The target is the crossover junction endodeoxyribonuclease RuvC.

Target sequence: MIVLGIDPGTANVGVGVVEKNGKGYQLIHHTCITTEPSEATADRLRFIYESLTKIISQYQPKMVILESLFFAINARSAMAVGKAMGAITLASSNLDIPVVEYTPLQIKKYLCGYGRAKKPEIQKKVMELLKLPKIPRPQHAADALAVALTFFENKSKNTAKT

Starting nanobody, numbered sequentially along the chain: QVQLQESGGGLVQAGGSLRLSCAASERISSFKALGWFRQGPGKEREFAAAIFRKTDYEYYADSVKGRFTISRDNDKNTVYLQMNSLKPDDTAVYYCAASNSYYYSPANLAGSFDYWGQGTQVTVSS

Modelled complex:
């Protein structure tokens, strides 16, 4: 089963493609869609949409997994990321692929067992689950892999250890 | 307009099995997702199972995983919930639901479903 995880942003959209085979995971692909702040917003959003359409068409995921907005930070940044999430959602829906969202707290809880986990702990868990010698680069792609793995880890381990 | 009707509820002993059915007034193949929710006595409505049209991916609540199976039969225009190894805690009104959304939040899956049945009572005795 293949899923595609997304770390949303405007300048950097992380993408991670993960396959689950039985109890194991495999890194299939990771990348980062980049745009420049000097470009018009509509052109940046179109590029994100077109790039994701190509990636989704290439890897044929069963689900697109999206990190939802966290409103505790900055309203202006949240609005900009919200526009990018719209383009991402549209790319998936035009290809008839469902989108599932997780909050940052849910990602931490499902991967690390508690909601206050820090980024280094999340990255270590990504390495362990994917059996990698080092954290994938760029960091946005590694964060997107964490998002993808959250979908699988919610289902496979937490029922036995509550 | 869109109408969903559950059947197959009833009284069953703990450890028993029951199959719920849901008939739709429209083709079930036209919905993006089909699901089952339940509401126990004095409890809030909770998600049980869903199936997504394009991928046929089955999604289960932890409380029913491994015991319940959602399925669909497009030829009979029917969604099923096979419930095995039933427990007294499975006693609830079970609702069939359908969605035309592509966007789902595990924190509020009910909010992604547009159409709801009237419910069927399942009672599991000890």

All structures and binding outcomes here are computed predictions, untested by experiment.

Q: What does K54G, in the nanobody's CDR2 loop, do?

A: Predicted binding is much stronger. The lysine rests against target D96, which glycine only grazes, but nearby binder T55 gains a hydrogen bond to the backbone of target K62. Binder Y57 and Y59 also pick up packing on target K62 and F151, respectively. Glycine may let the loop settle more comfortably. This design becomes the parent sequence.

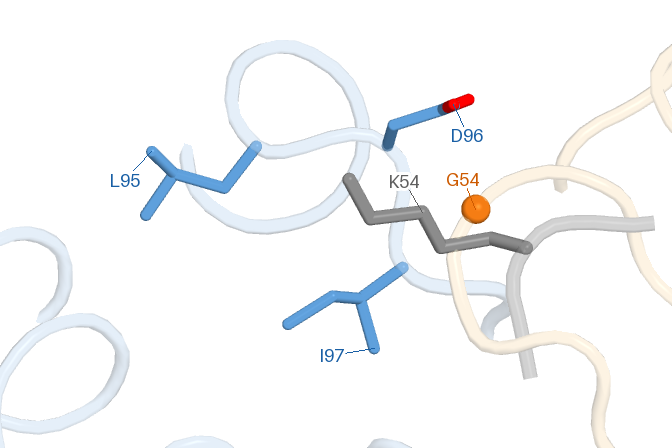
K54G near target L95, D96 and I97, with the old side chain in gray, the new residue in orange and the target in blue. In every panel, a dashed line is a polar contact in that particular model; the discussion ignores those that don't recur across predictions.

Q: How does a branched side chain fare there, with G54I?

A: This design is predicted to bind much worse. Isoleucine reaches target K62 and P98, but the pose shifts, breaking binder T55's hydrogen bond and the salt bridge from binder R53 to target D96. Bulk seems unwelcome here, and G54 stays.

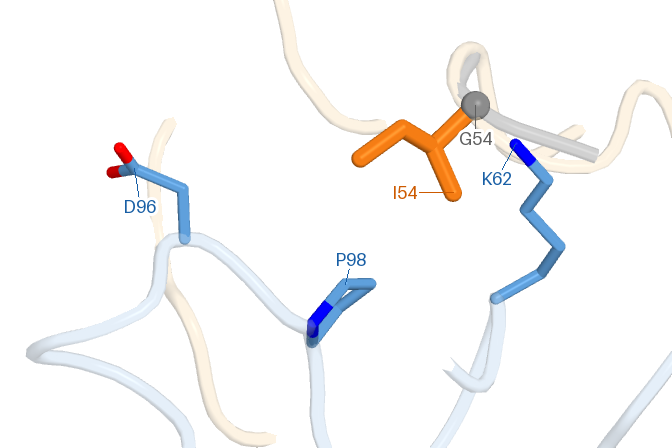
G54I beside target K62, D96 and P98, with the old binder overlaid on the new pose.

Q: What about Y57F in CDR2, with Y102N and Y104F in CDR3?

A: Predicted binding is about the same. Both phenylalanines keep the tyrosines' contacts, suggesting those hydroxyls matter little. Binder N102 trades packing on target S93 and D96 for P98, while retaining hydrogen bonds to target D96 and V99. The edits are not kept.

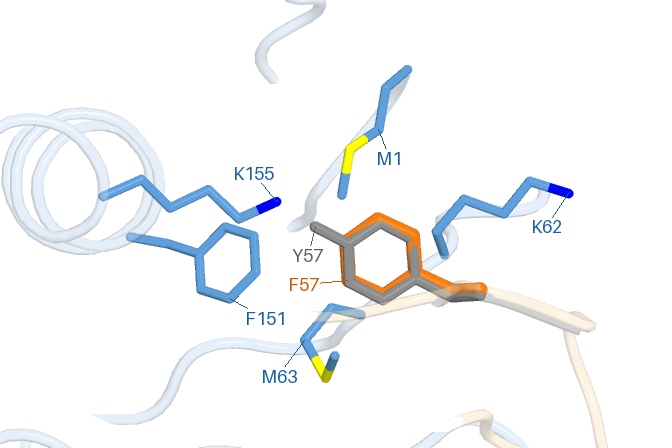
Y57F among target M1, K62, M63 and F151.

Q: What happens when CDR3 takes N100R, Y102S and P106M?

A: The design is predicted to bind better, and becomes the parent sequence. Like proline, M106 lies against target V100 and Y102, but it adds backbone hydrogen bonds to target E101 and Q106. Proline lacks a backbone NH, so replacing it plausibly extends the pairing with the target's strand. Binder S102 swaps contact with target D96 for a hydrogen bond to S93, and binder position 100 has no lasting contact either way. No single edit can claim the gain.

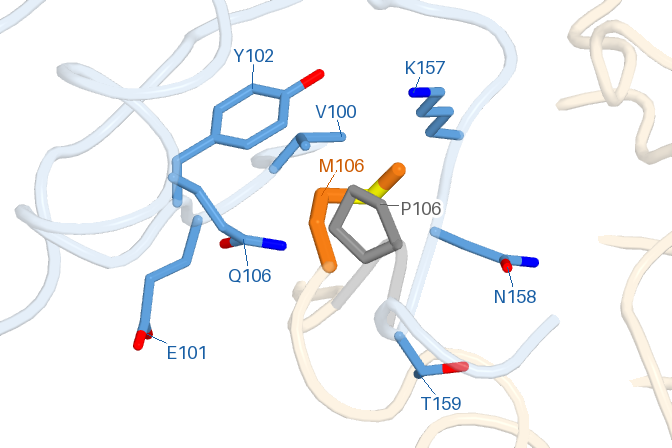
P106M alongside target V100, E101, Y102 and Q106.

Q: How do the neighboring CDR3 edits M106L and A107Q compare?

A: Predicted binding is weaker, so both are dropped. Leucine still meets target V100 and Y102 and adds F151, but lacks methionine's hydrogen bonds to target E101 and Q106. Binder position 107 hardly reaches the target before or after, making those lost bonds the likelier cause.

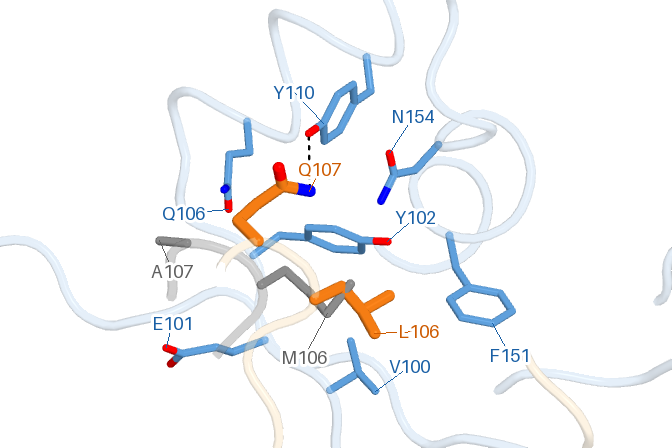
M106L and A107Q near target V100, E101, Y102, Q106 and F151.

Q: What comes of pairing Y59P in CDR2 with S102G in CDR3?

A: The pair is predicted to bind much worse. Proline gives up the tyrosine's packing against target F151 and K155. Glycine loses target S93 but keeps its backbone bond to V99. The nanobody also shifts, costing it the R53 salt bridge and T55 hydrogen bond. The parent sequence stands.

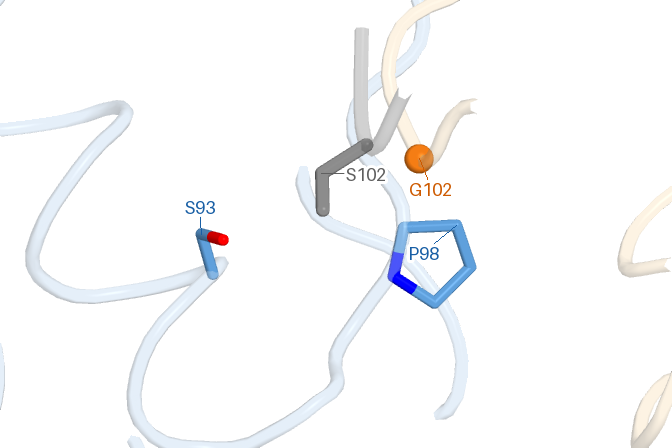
S102G with target S93 and P98.

Q: And Y57F combined with the CDR3 edits Y104W and L109I?

A: Predicted binding is weaker, and none is kept. Tryptophan preserves the backbone bonds to target V99 and E101 but loses the tyrosine's contact with P98, perhaps because the larger ring fits less well. Binder F57 lets go of target K62, and binder S102 of target S93. New contacts, including binder I109 against target N158, apparently do not compensate.

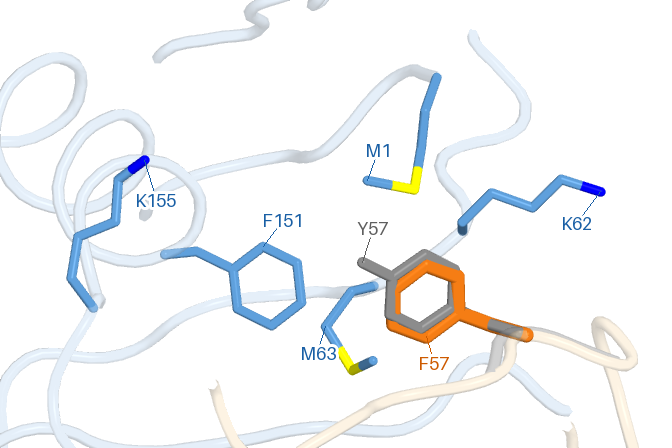
Y57F beside target M1, K62, M63, F151 and K155.

Q: What does M106N do on its own?

A: It is predicted to bind worse. Asparagine keeps the backbone bond to target E101 and the contact with target Y102, and finds a hydrogen bond to target Y110. However, packing on target V100 and E101 goes, along with the bond to Q106. A long, flexible, nonpolar side chain seems to suit this patch, so M106 remains.

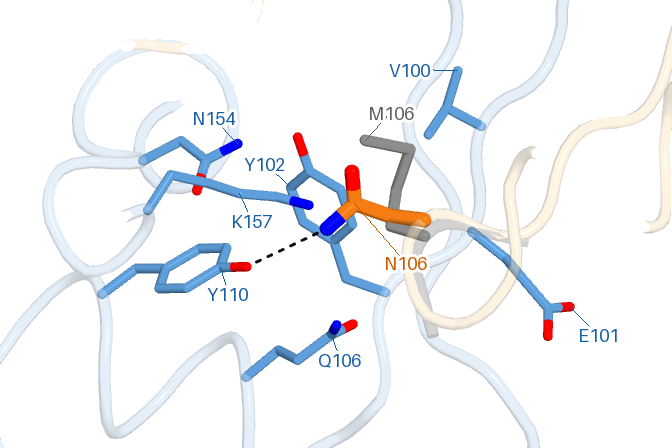
M106N near target V100, E101, Y102, Q106 and Y110.

Q: How does CDR3 respond to Y103H and A107I?

A: Predicted binding is weaker. Histidine still hydrogen-bonds to target E101 and touches V99, but the smaller ring no longer covers target T89 and E101. Binder I107, like the alanine, only brushes the target, while binder M106 loses its bond to target Q106. Neither edit carries forward.

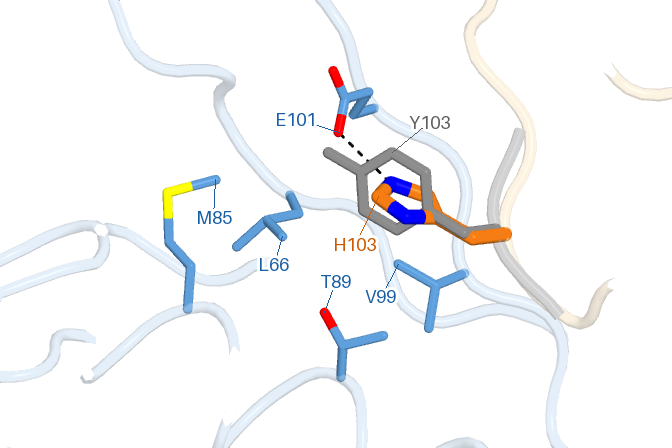
Y103H among target L66, M85, T89, V99 and E101.

Q: What if T55Y in CDR2 joins Y103K and M106L in CDR3?

A: This design is predicted to bind much worse and is set aside. The edits replace three residues that hydrogen-bond to target K62 or E101 in the parent sequence. The nanobody cannot be placed reliably, so there are no new contacts to explain the result.

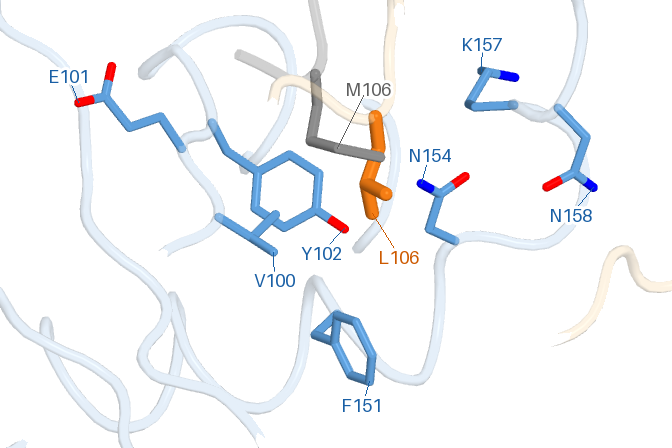
M106L with target V100, E101, Y102 and F151.

Q: What about F52P in CDR2, together with Y103E and Y104M?

A: Predicted binding is much weaker, and the parent sequence is retained. Three aromatic rings disappear that together covered target M63, T89, P98, V99 and E101. The new glutamate might also repel target E101, though the pose is too uncertain to tell.

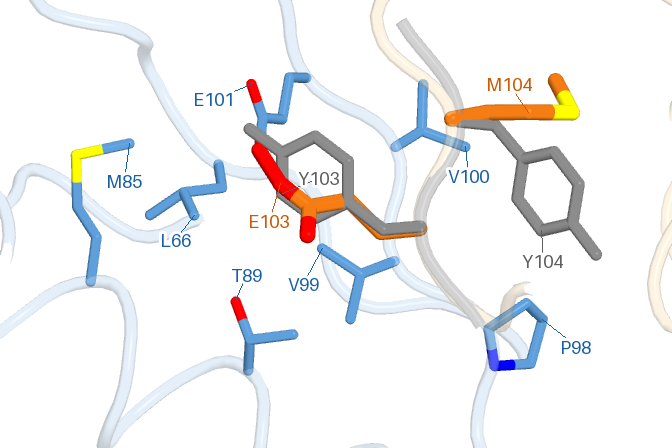
Y103E and Y104M near target T89, P98, V99, V100 and E101.

Q: Where do Y57E, S102D and Y103F lead?

A: To much weaker predicted binding, so they are discarded. Binder E57 leaves target K62, M63 and F151 and forms a salt bridge with target K20. The pose moves, and binder R53 and T55 lose their polar links. Binder D102 keeps serine's contacts, but F103 loses target T89 and the hydrogen bond to E101. A charge at binder position 57 may be a poor match for its largely nonpolar patch.

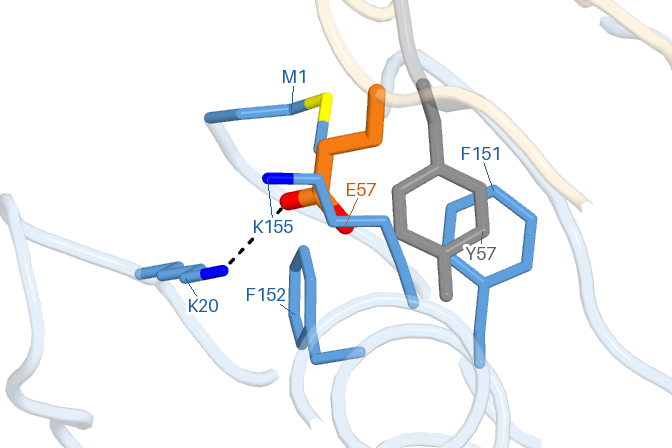
Y57E near target M1, K20, F151 and K155, with the old binder overlaid on the new pose.

Q: What do the adjacent CDR2 edits D56G and Y57L do?

A: The design is predicted to bind better and becomes the parent sequence. Leucine holds on to target M1, K62 and M63, though not F151. Binder position 56 has no stable contact before or after, yet binder T55 now reaches target I97, and binder Y104 reaches target V100. Extra loop flexibility or leucine's fit could be responsible, as the edits are not tested separately.

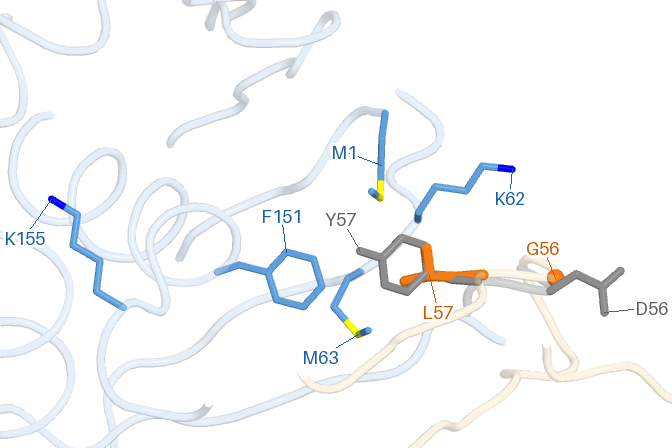
Y57L and D56G with target M1, K62, M63 and F151.

Q: How do R53N and T55Y fare in the same loop?

A: Predicted binding is much weaker. Asparagine cannot replace arginine's salt bridge to target D96. Tyrosine keeps a hydrogen bond to the backbone of target K62, but trades target I97 for M1 and M63. The pose shifts and binder F52 comes off target P98. Lost charge and added bulk may both contribute, and neither edit is kept.

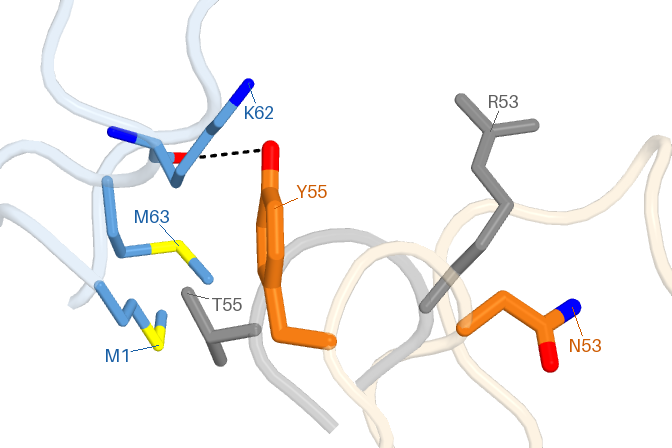
T55Y and R53N with target M1, K62 and M63, the old binder overlaid on the new pose.

Q: What does S102G do by itself?

A: Predicted binding is essentially unchanged, and serine stays. Glycine loses the hydrogen bond and packing with target S93 but retains the backbone bond to target V99, so the side chain appears dispensable. This points to Y59P as the likelier problem in the earlier pair, although the parent sequence has since changed.

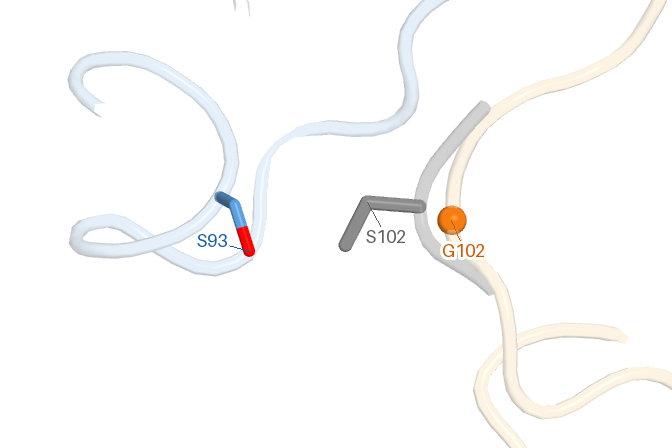
S102G next to target S93.

Q: And Y104V alone, in CDR3?

A: It is predicted to bind much worse and is not adopted. Valine maintains the backbone bonds to target V99 and E101, but loses the ring's packing against P98 and V100. Binder S102 also parts from target S93, a loss that was tolerated in S102G. The missing aromatic packing is therefore the more plausible cause.

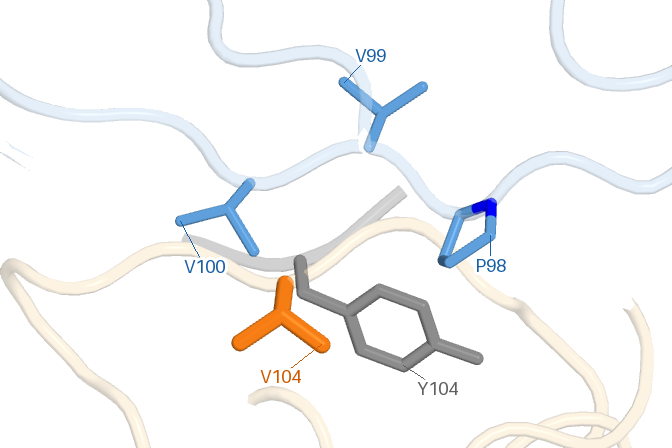
Y104V beside target P98, V99 and V100.

The best design carries K54G, D56G, Y57L, N100R, Y102S and P106M, and is predicted to bind much better than the starting nanobody.

Final sequence: QVQLQESGGGLVQAGGSLRLSCAASERISSFKALGWFRQGPGKEREFAAAIFRGTGLEYYADSVKGRFTISRDNDKNTVYLQMNSLKPDDTAVYYCAASRSSYYSMANLAGSFDYWGQGTQVTVSS

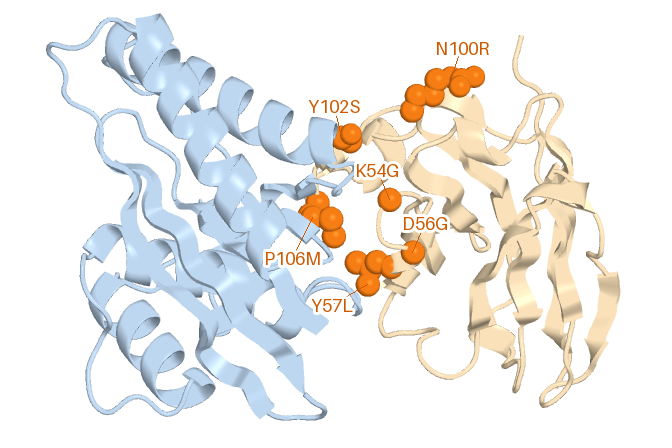
The whole final complex, with the target in pale blue, the binder in pale orange and side chains that differ from the start as orange spheres.

The predictions favor a CDR3 that pairs its backbone with target V99 and E101 through binder positions 102, 104 and 106. Position 102 tolerates several side chains, while 104 seems to need a tyrosine-sized ring over target P98. Tyrosine is preferred at 103, where it both packs and hydrogen-bonds to target E101. Methionine is preferred at 106, against target V100 and Y102.

In CDR2, they favor glycine at 54 and an uncharged, hydrophobic residue at 57, with the G56 and L57 pairing doing best. The best design also keeps F52 against target M63 and P98, R53 paired with target D96, T55 bonded to target K62, and Y59 on target F151. The things to avoid, judging partly from combined edits, are bulk at binder positions 54 and 55, proline at 52 or 59, and charge at 57 or 103. Every design that shifts the pose loses the salt bridge to target D96 and is predicted to bind much worse, whatever contacts it gains.